# Nanobody mutations against a Desulfovibrio ferrophilus HTH protein

The target is a putative transcription regulator containing an HTH domain, from Desulfovibrio ferrophilus.

Target sequence, possibly a single domain: MEKIIVNLCESLHLQKPNRQARLKAWMVTYGLESRELARAAGVSPQMMSMIISGRRAPRERIERLVQAGVPRELLPDPREGKRSSSSSIA

Starting nanobody, numbered sequentially rather than by an antibody scheme: QVKLQQSGGGLVQPGGSLRLSCAASESDFIMNTRGWYRQAPGNQRELVATIQITGKAKYADSVKGRFTISRDNAKNTVYLQMNNLEPGDTAVYYCNLREFLDSGSTEDYWGQGTQVTVSS

Structure prediction before any mutation:
Amino acid sequence: MEKIIVNLCESLHLQKPNRQARLKAWMVTYGLESRELARAAGVSPQMMSMIISGRRAPRERIERLVQAGVPRELLPDPREGKRSSSSSIA
Amino acid sequence: QVKLQQSGGGLVQPGGSLRLSCAASESDFIMNTRGWYRQAPGNQRELVATIQITGKAKYADSVKGRFTISRDNAKNTVYLQMNNLEPGDTAVYYCNLREFLDSGSTEDYWGQGTQVTVSS
Repeated sequence: MEKIIVNLCESLHLQKPNRQARLKAWMVTYGLESRELARAAGVSPQMMSMIISGRRAPRERIERLVQAGVPRELLPDPREGKRSSSSSIA
Repeated sequence: QVKLQQSGGGLVQPGGSLRLSCAASESDFIMNTRGWYRQAPGNQRELVATIQITGKAKYADSVKGRFTISRDNAKNTVYLQMNNLEPGDTAVYYCNLREFLDSGSTEDYWGQGTQVTVSS
């Protein structure tokens, strides 16, 4: 699915969709709303919104989403640790 | 409360095929893992196959290449296609639905069980 969406964007001379847009497209494919992901991750709606946007990437919650079936490449990378410290923050 | 209703099963000769079905009802949460387990007399219940909402599947080594799990998300139903059946496949087969709880643990729901007997 993700590769098809990216290829279509290139064929139409559109910008490649960022990670958040690709995650939302994946969610639409399976009829999922953010509340489904929030329950799978065990987080509040506000925290899930921050995860989807990439403002937060809590390792344990990301792993729960992967275990629930969300492709890892569509989720923010906790190892990228924007900025402050090592991957051991978790 | 999730309820699981199984269908299929029965008696088949070695080398034969069967297809099991398991429909879920009263589920408001669609992000779940579906599965099939089996239990022969005197044995513990063992995993046969699981499948995620995306269709990604995992199989026990003993059934790889012979069994195929699939799901129809629109019908909230999971299937197990069993080909080239052997006497060792004789067991009661149980479907499973596993979902995450807000607490961070999981909850398992089980179907009523379906007898599969492979005998000449």

Every structure here, and every gain, loss or lack of change in binding, is computed rather than measured.

## p.Ile53Glu and p.Thr54Ile

Problem: How do these CDR2 mutations affect the template, meaning the best design so far?

Solution: The mutant is expected to be a weaker binder, so the template stays. Binder Ile53 rests against target Tyr30, and Thr54 against target Trp26 and Tyr30. The mutant cannot be placed reliably, but a carboxylate plausibly suits this aromatic patch poorly.

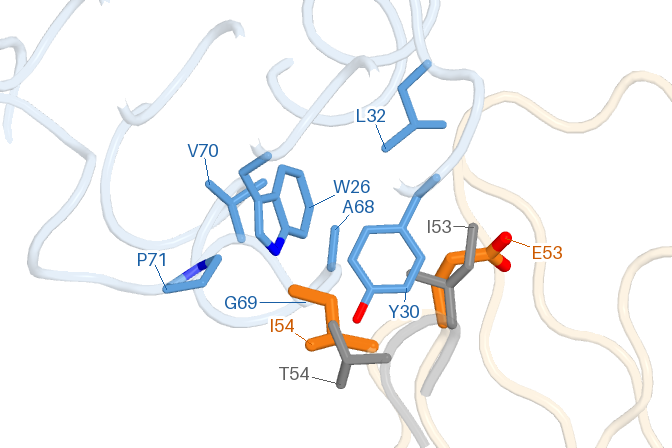
Mutations p.Ile53Glu and p.Thr54Ile overlaid on the template's pose near target Trp26 and Tyr30, with old side chains gray, new ones orange and target residues blue. These views use one predicted model apiece and draw its polar contacts as dashes; the text follows the consensus of the predictions, so the two can differ.

## p.Phe29His and p.Met31Asn

Problem: What happens when CDR1 becomes more polar?

Solution: A weaker binder is expected. Binder Phe29 lies against target Glu36, Arg39 and Ala40, while Met31 nestles among target Trp26, Leu32, Leu37, Ala68 and Val70. No dependable pose emerges, though asparagine seems ill suited to that hydrophobic pocket.

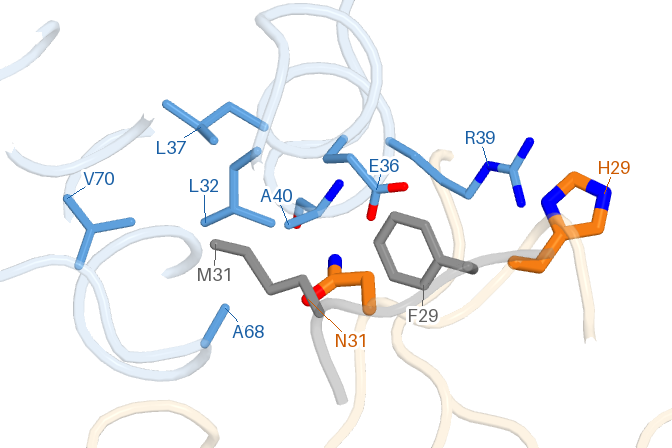
Mutations p.Phe29His and p.Met31Asn overlaid on the template's pose near target Leu37, Arg39 and Ala68.

## p.Ile30Leu and p.Met31Leu

Problem: How do two leucines fare in CDR1?

Solution: This mutant is expected to be a stronger binder and becomes the template. Binder residue 30 shifts from target Leu32 to Gly31. Leu31 keeps methionine's contacts with target Leu32, Leu37 and Ala68, but not Trp26 or Val70. Both positions retain backbone hydrogen bonds to target Glu36. The contacts offer no obvious reason for the gain.

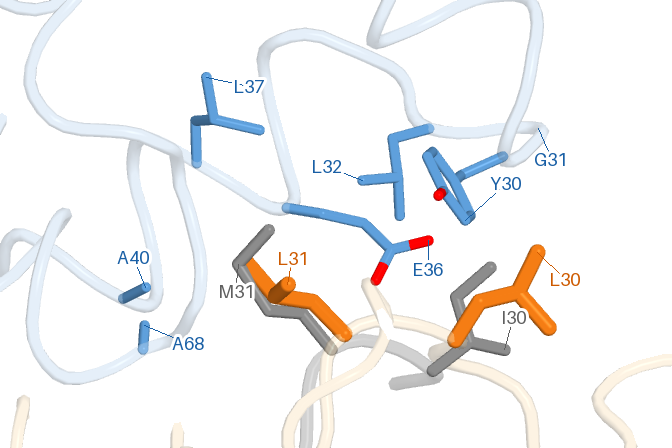
Mutations p.Ile30Leu and p.Met31Leu beside target Gly31, Leu32, Glu36 and Leu37.

## p.Leu31Phe, p.Ile53Arg and p.Gly104Ala

Problem: What follows from enlarging one residue in each CDR?

Solution: The result is expected to be a much weaker binder. In the template, Leu31 occupies the pocket, Ile53 touches target Trp26, Tyr30 and Leu32, and Gly104 makes a backbone hydrogen bond to target Arg64. The new pose is uncertain; crowding or burial of arginine's charge could contribute.

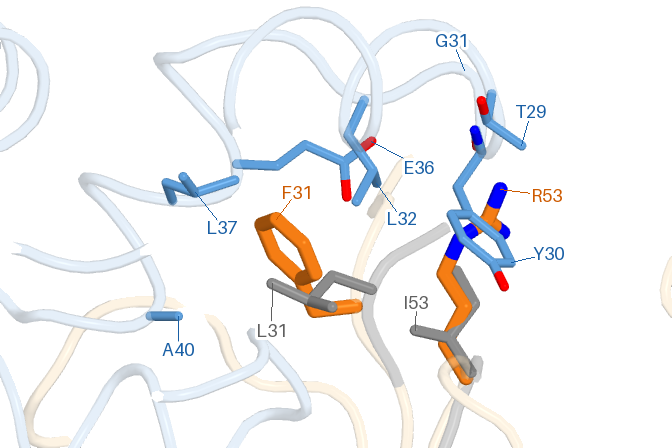
Mutations p.Leu31Phe and p.Ile53Arg overlaid on the template's pose near target Tyr30, Leu32 and Leu37.

## p.Ile53Arg and p.Phe100Leu

Problem: How does arginine in CDR2 combine with leucine in CDR3?

Solution: Again, a far weaker binder is expected. Binder Phe100 packs against target Arg39, Ala40 and Ala68, a surface leucine may cover less fully. Arg53 again brings charge to the aromatic patch. With no reliable pose, the two effects cannot be separated.

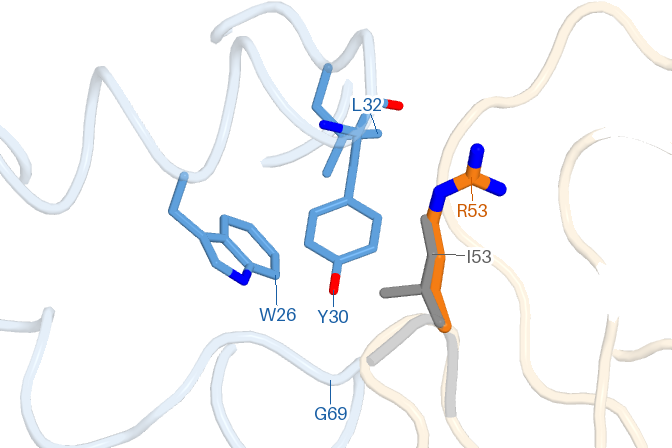
Mutation p.Ile53Arg overlaid on the template's pose near target Trp26, Tyr30 and Leu32.

## p.Leu31Phe and p.Lys56Gly

Problem: What does a ring at binder position 31 do alongside a glycine in CDR2?

Solution: The pair is expected to give a weaker binder. Phe31 keeps leucine's contacts and adds packing against target Glu36, Ala40 and Val70, but binder Ile53 loses target Trp26. Neither residue at position 56 steadily touches the target. The ring may fit at its neighbour's expense, or glycine may loosen CDR2.

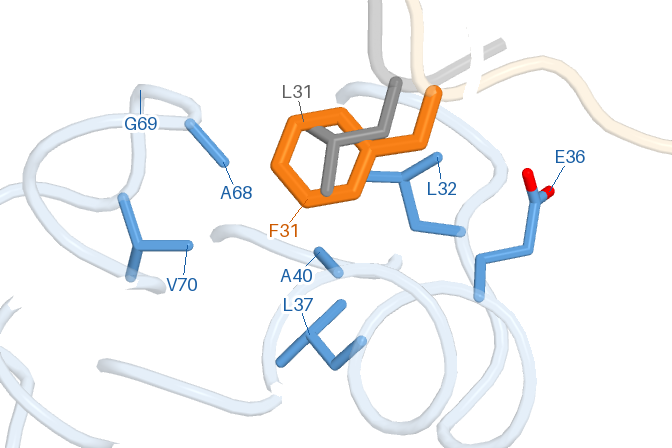
Mutation p.Leu31Phe among target Leu32, Leu37, Ala40 and Val70.

## p.Asp28Lys, p.Leu31Pro and p.Ile53Pro

Problem: What comes of a charge reversal and two prolines?

Solution: This combination is expected to be a much weaker binder. Binder Asp28 only grazes target Arg35, whereas Leu31 and Ile53 are hydrophobic anchors. The mutant's placement is unresolved. Proline restricts the backbone and lacks an amide hydrogen, so it may distort both loops.

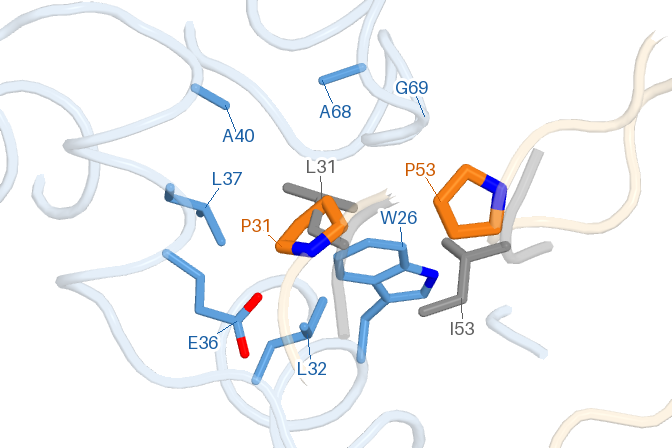
Mutations p.Leu31Pro and p.Ile53Pro overlaid on the template's pose near target Trp26, Glu36 and Leu37.

## p.Phe29Tyr and p.Ile53Tyr

Problem: How do tyrosines perform at these CDR1 and CDR2 positions?

Solution: They are expected to make a far weaker binder. Template Phe29 lies along target Arg35, Glu36 and Arg39, and Ile53 on the aromatic patch. No trustworthy pose results; the added hydroxyl at 29 or bulk at 53 may be hard to accommodate.

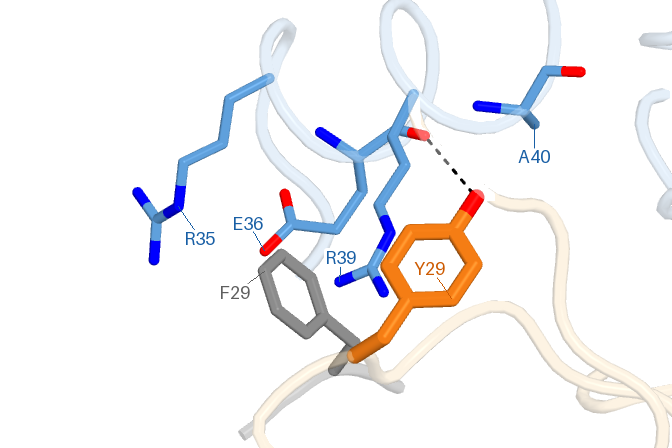
Mutation p.Phe29Tyr near target Arg35, Glu36 and Arg39.

## p.Phe29Val and p.Gly104Gln

Problem: What if a CDR1 side chain shrinks while one in CDR3 grows?

Solution: The mutant is expected to be a weaker binder. Val29 keeps only target Arg39, and binder Leu30 and Leu31 lose their backbone hydrogen bonds to target Glu36. Binder Gln52 also loses its bond to target Gln67. Gln104 adds a hydrogen bond to target Glu60, and Ser105 one to Arg64, apparently too little to compensate.

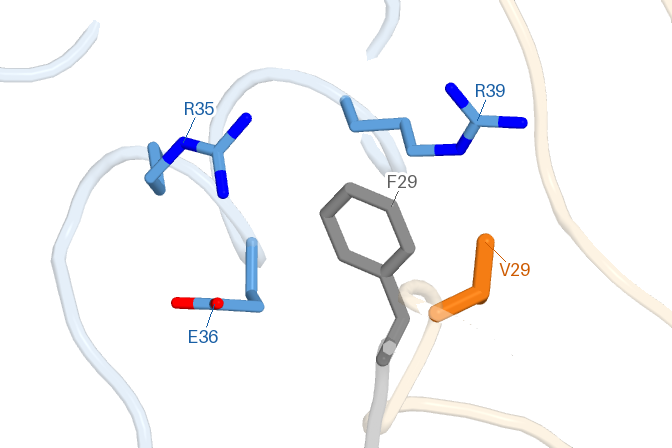
Mutation p.Phe29Val beside target Arg35, Glu36 and Arg39.

## p.Asp28Tyr and p.Leu30Tyr

Problem: What is the effect of flanking binder Phe29 with tyrosines?

Solution: A much weaker binder is the expectation. Asp28 has little contact to lose, but Leu30 touches target Gly31 and hydrogen-bonds through its backbone to target Glu36. The mutant has no convincing pose; the rings may keep CDR1 from seating.

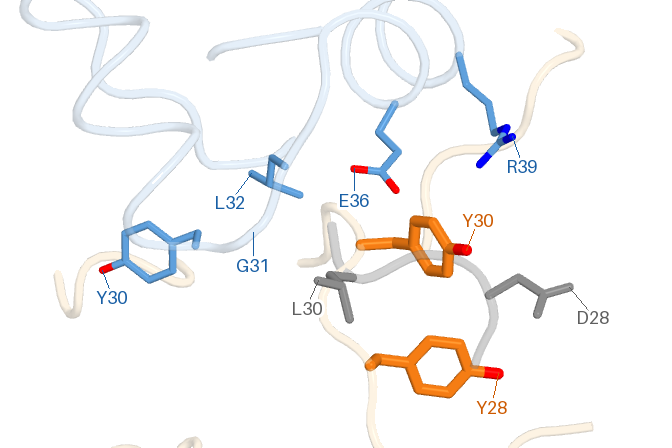
Mutations p.Asp28Tyr and p.Leu30Tyr near target Gly31, Glu36 and Arg39.

## p.Leu30Ile and p.Gln52Phe

Problem: How does restoring binder Ile30 work with a ring in CDR2?

Solution: This design is expected to be a weaker binder. Ile30 touches target Leu32 instead of Gly31 and lacks the bond to Glu36. Phe52 still meets target Gly69, but cannot reproduce glutamine's hydrogen bond to the Gln67 backbone. Binder Phe29 and Ile53 also shed contacts, suggesting a looser fit.

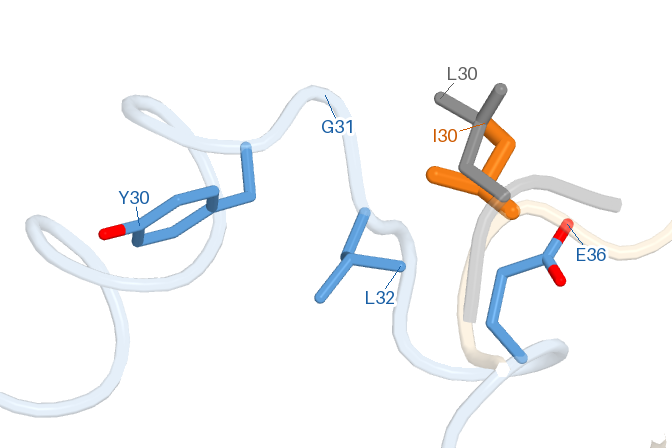
Mutation p.Leu30Ile beside target Gly31, Leu32 and Glu36.

## p.Thr33Val and p.Asp102Asn

Problem: What does removing a CDR1 hydroxyl and a CDR3 charge do?

Solution: The mutant is expected to be a stronger binder, and both mutations enter the template. Val33 brushes target Ala68 as well as Gln67. Residue 102 trades a salt bridge with target Arg39 for a backbone hydrogen bond to target Arg61. Binder Asp28 now pairs with target Arg35 and Arg39, which may offset its closeness to the like-charged Glu36 and the contacts lost by binder Phe29 and Leu30.

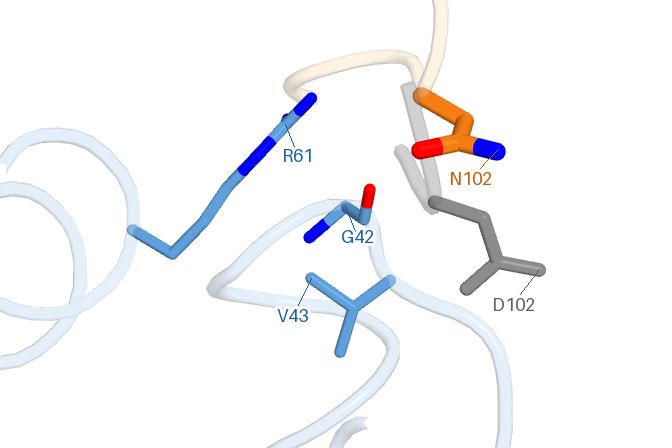
Mutation p.Asp102Asn near target Gly42, Val43 and Arg61, with the old binder overlaid on the new pose.

## p.Val33Thr and p.Asn102Leu

Problem: What if binder threonine returns at 33 and leucine takes position 102?

Solution: Expect a weaker binder. Thr33 skims only target Gln67, and Leu102 packs against target Arg39 in place of the bond to Arg61. CDR1 regains backbone bonds to target Glu36, but binder Asp28 loses both salt bridges, possibly the greater cost.

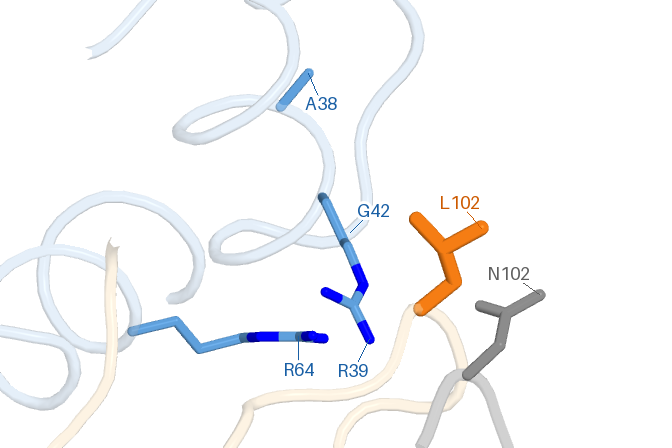
Mutation p.Asn102Leu near target Arg39 and Arg64, with the old binder overlaid on the new pose.

## p.Phe29Trp and p.Ile53Phe

Problem: How do larger, aromatic side chains behave at these binder positions?

Solution: They are expected to yield a far weaker binder. Template Phe29 touches target Arg39, and Ile53 meets target Trp26, Tyr30 and Leu32. The pose becomes unreliable although both replacements are hydrophobic, hinting that shape matters too.

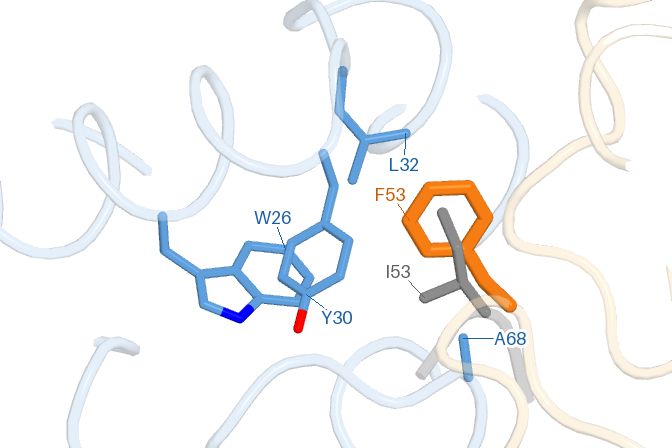
Mutation p.Ile53Phe near target Trp26, Tyr30 and Leu32.

## p.Leu30Arg, p.Gln52Ile and p.Ser105Gly

Problem: What results from this set, spread across all three CDRs?

Solution: It is expected to be a stronger binder and is the new template. Arg30 gives up packing on target Leu32, but it and Leu31 gain backbone hydrogen bonds to target Glu36, whose charge arginine may complement. Ile52 keeps target Gly69 while losing Gln67 and Ala68. Unlike serine, Gly105 makes a backbone bond to target Arg64, perhaps through added flexibility. Binder Asp28 loses its salt bridges, and no single mutation can be credited.

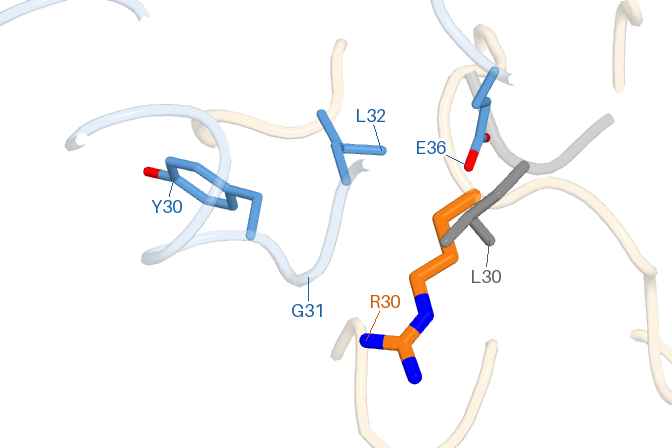
Mutation p.Leu30Arg beside target Gly31, Leu32 and Glu36.

## p.Arg30Asp and p.Ile52Gln

Problem: What happens when binder position 30 reverses charge and Gln52 returns?

Solution: A far weaker binder is expected. Asp30 hardly reaches target Glu36, and the backbone bonds from binder positions 30 and 31 disappear, consistent with repulsion between carboxylates. Gln52 touches target Gly69 without recovering its earlier hydrogen bond.

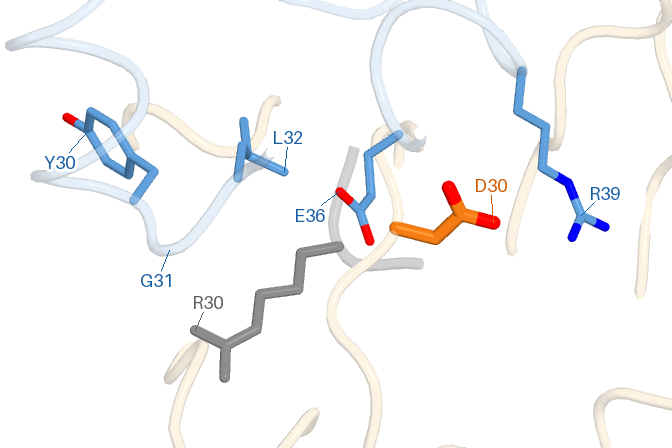
Mutation p.Arg30Asp near target Glu36 and Arg39.

## p.Leu31Asn and p.Ile53Thr

Problem: How do small polar residues serve at these binder positions?

Solution: The mutant is expected to be a much weaker binder. Template Leu31 contacts target Leu32, Glu36, Leu37, Ala68, Gly69 and Val70, with Ile53 on the adjoining aromatic patch. No firm pose is found; the replacements probably bury these nonpolar surfaces poorly.

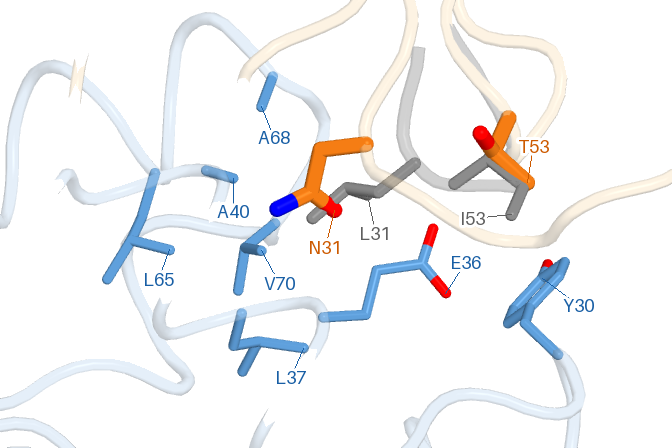
Mutations p.Leu31Asn and p.Ile53Thr overlaid on the template's pose near target Tyr30, Leu37 and Ala68.

## p.Phe29Tyr and p.Arg30Tyr

Problem: What do adjacent tyrosines do in CDR1?

Solution: They are expected to produce a far weaker binder. Both only graze target Glu36, replacing Phe29's packing against target Glu36 and Arg39 and Arg30's backbone bond. Binder Leu31 also loses Glu36, suggesting that the loop lifts away from the helix.

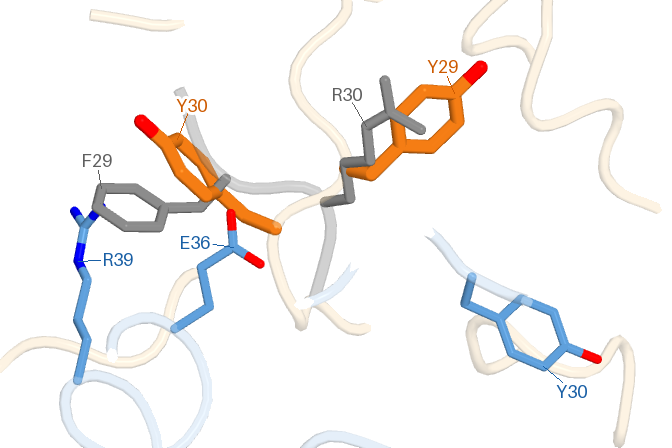
Mutations p.Phe29Tyr and p.Arg30Tyr near target Glu36 and Arg39, with the old binder overlaid on the new pose.

## p.Arg30Tyr and p.Phe100Ile

Problem: What if CDR1 gains a ring while CDR3 loses one?

Solution: This too is expected to be a much weaker binder. Template Arg30 bonds to target Glu36, and Phe100 spans target Ala40, Arg64, Gln67 and Ala68. The new pose is uncertain. Isoleucine may cover too little, though every mutant with tyrosine at binder position 30 fares poorly.

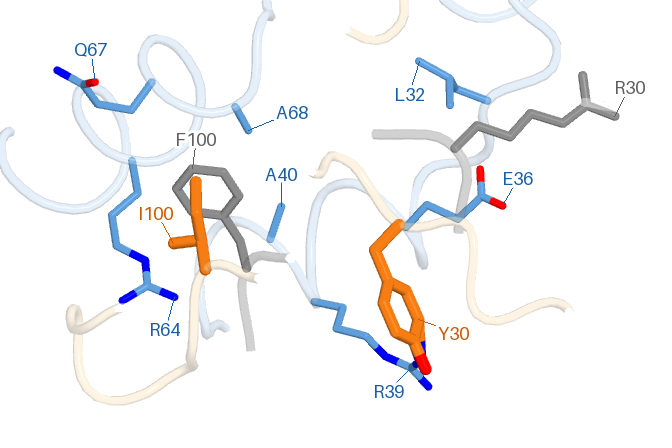
Mutations p.Arg30Tyr and p.Phe100Ile near target Glu36, Ala40, Arg64 and Ala68.

## The resulting design

The best design carries p.Ile30Arg, p.Met31Leu, p.Thr33Val, p.Gln52Ile, p.Asp102Asn and p.Ser105Gly. It is expected to be a much stronger binder than the starting nanobody, with moderate confidence in its modelled interface.

Final sequence: QVKLQQSGGGLVQPGGSLRLSCAASESDFRLNVRGWYRQAPGNQRELVATIIITGKAKYADSVKGRFTISRDNAKNTVYLQMNNLEPGDTAVYYCNLREFLNSGGTEDYWGQGTQVTVSS

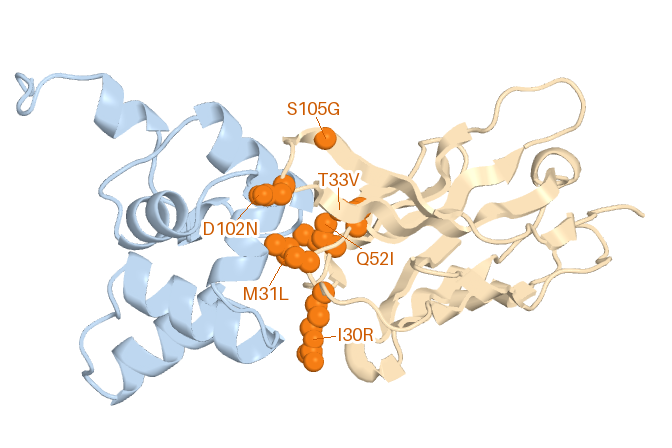
The whole final complex, with the target pale blue, the binder pale orange and side chains that differ from the start as orange spheres.

## What this target wants

The predictions favor medium-sized aliphatic anchors: binder Leu31 in the pocket of target Leu32, Leu37, Ala68 and Val70, and binder Ile53, beside Thr54, against target Trp26 and Tyr30. They also favor binder Phe29 along target Glu36 and Arg39, and Phe100 over target Ala40 and Ala68. Binder Val33 and Ile52 add nonpolar contacts at target Ala68 and Gly69.

Around this core, the favored design uses backbone hydrogen bonds, from binder Arg30 and Leu31 to target Glu36 and from binder Leu101, Gly104 and Gly105 to target Arg64. Binder Glu99 forms a salt bridge with target Arg39, against which Asn102 packs.

Because mutations come in groups, individual effects remain inferences. Still, the predictions argue against asparagine, proline or phenylalanine at binder position 31, charged, polar or aromatic residues or proline at 53, aspartate or tyrosine at 30, and replacing either Phe29 or Phe100.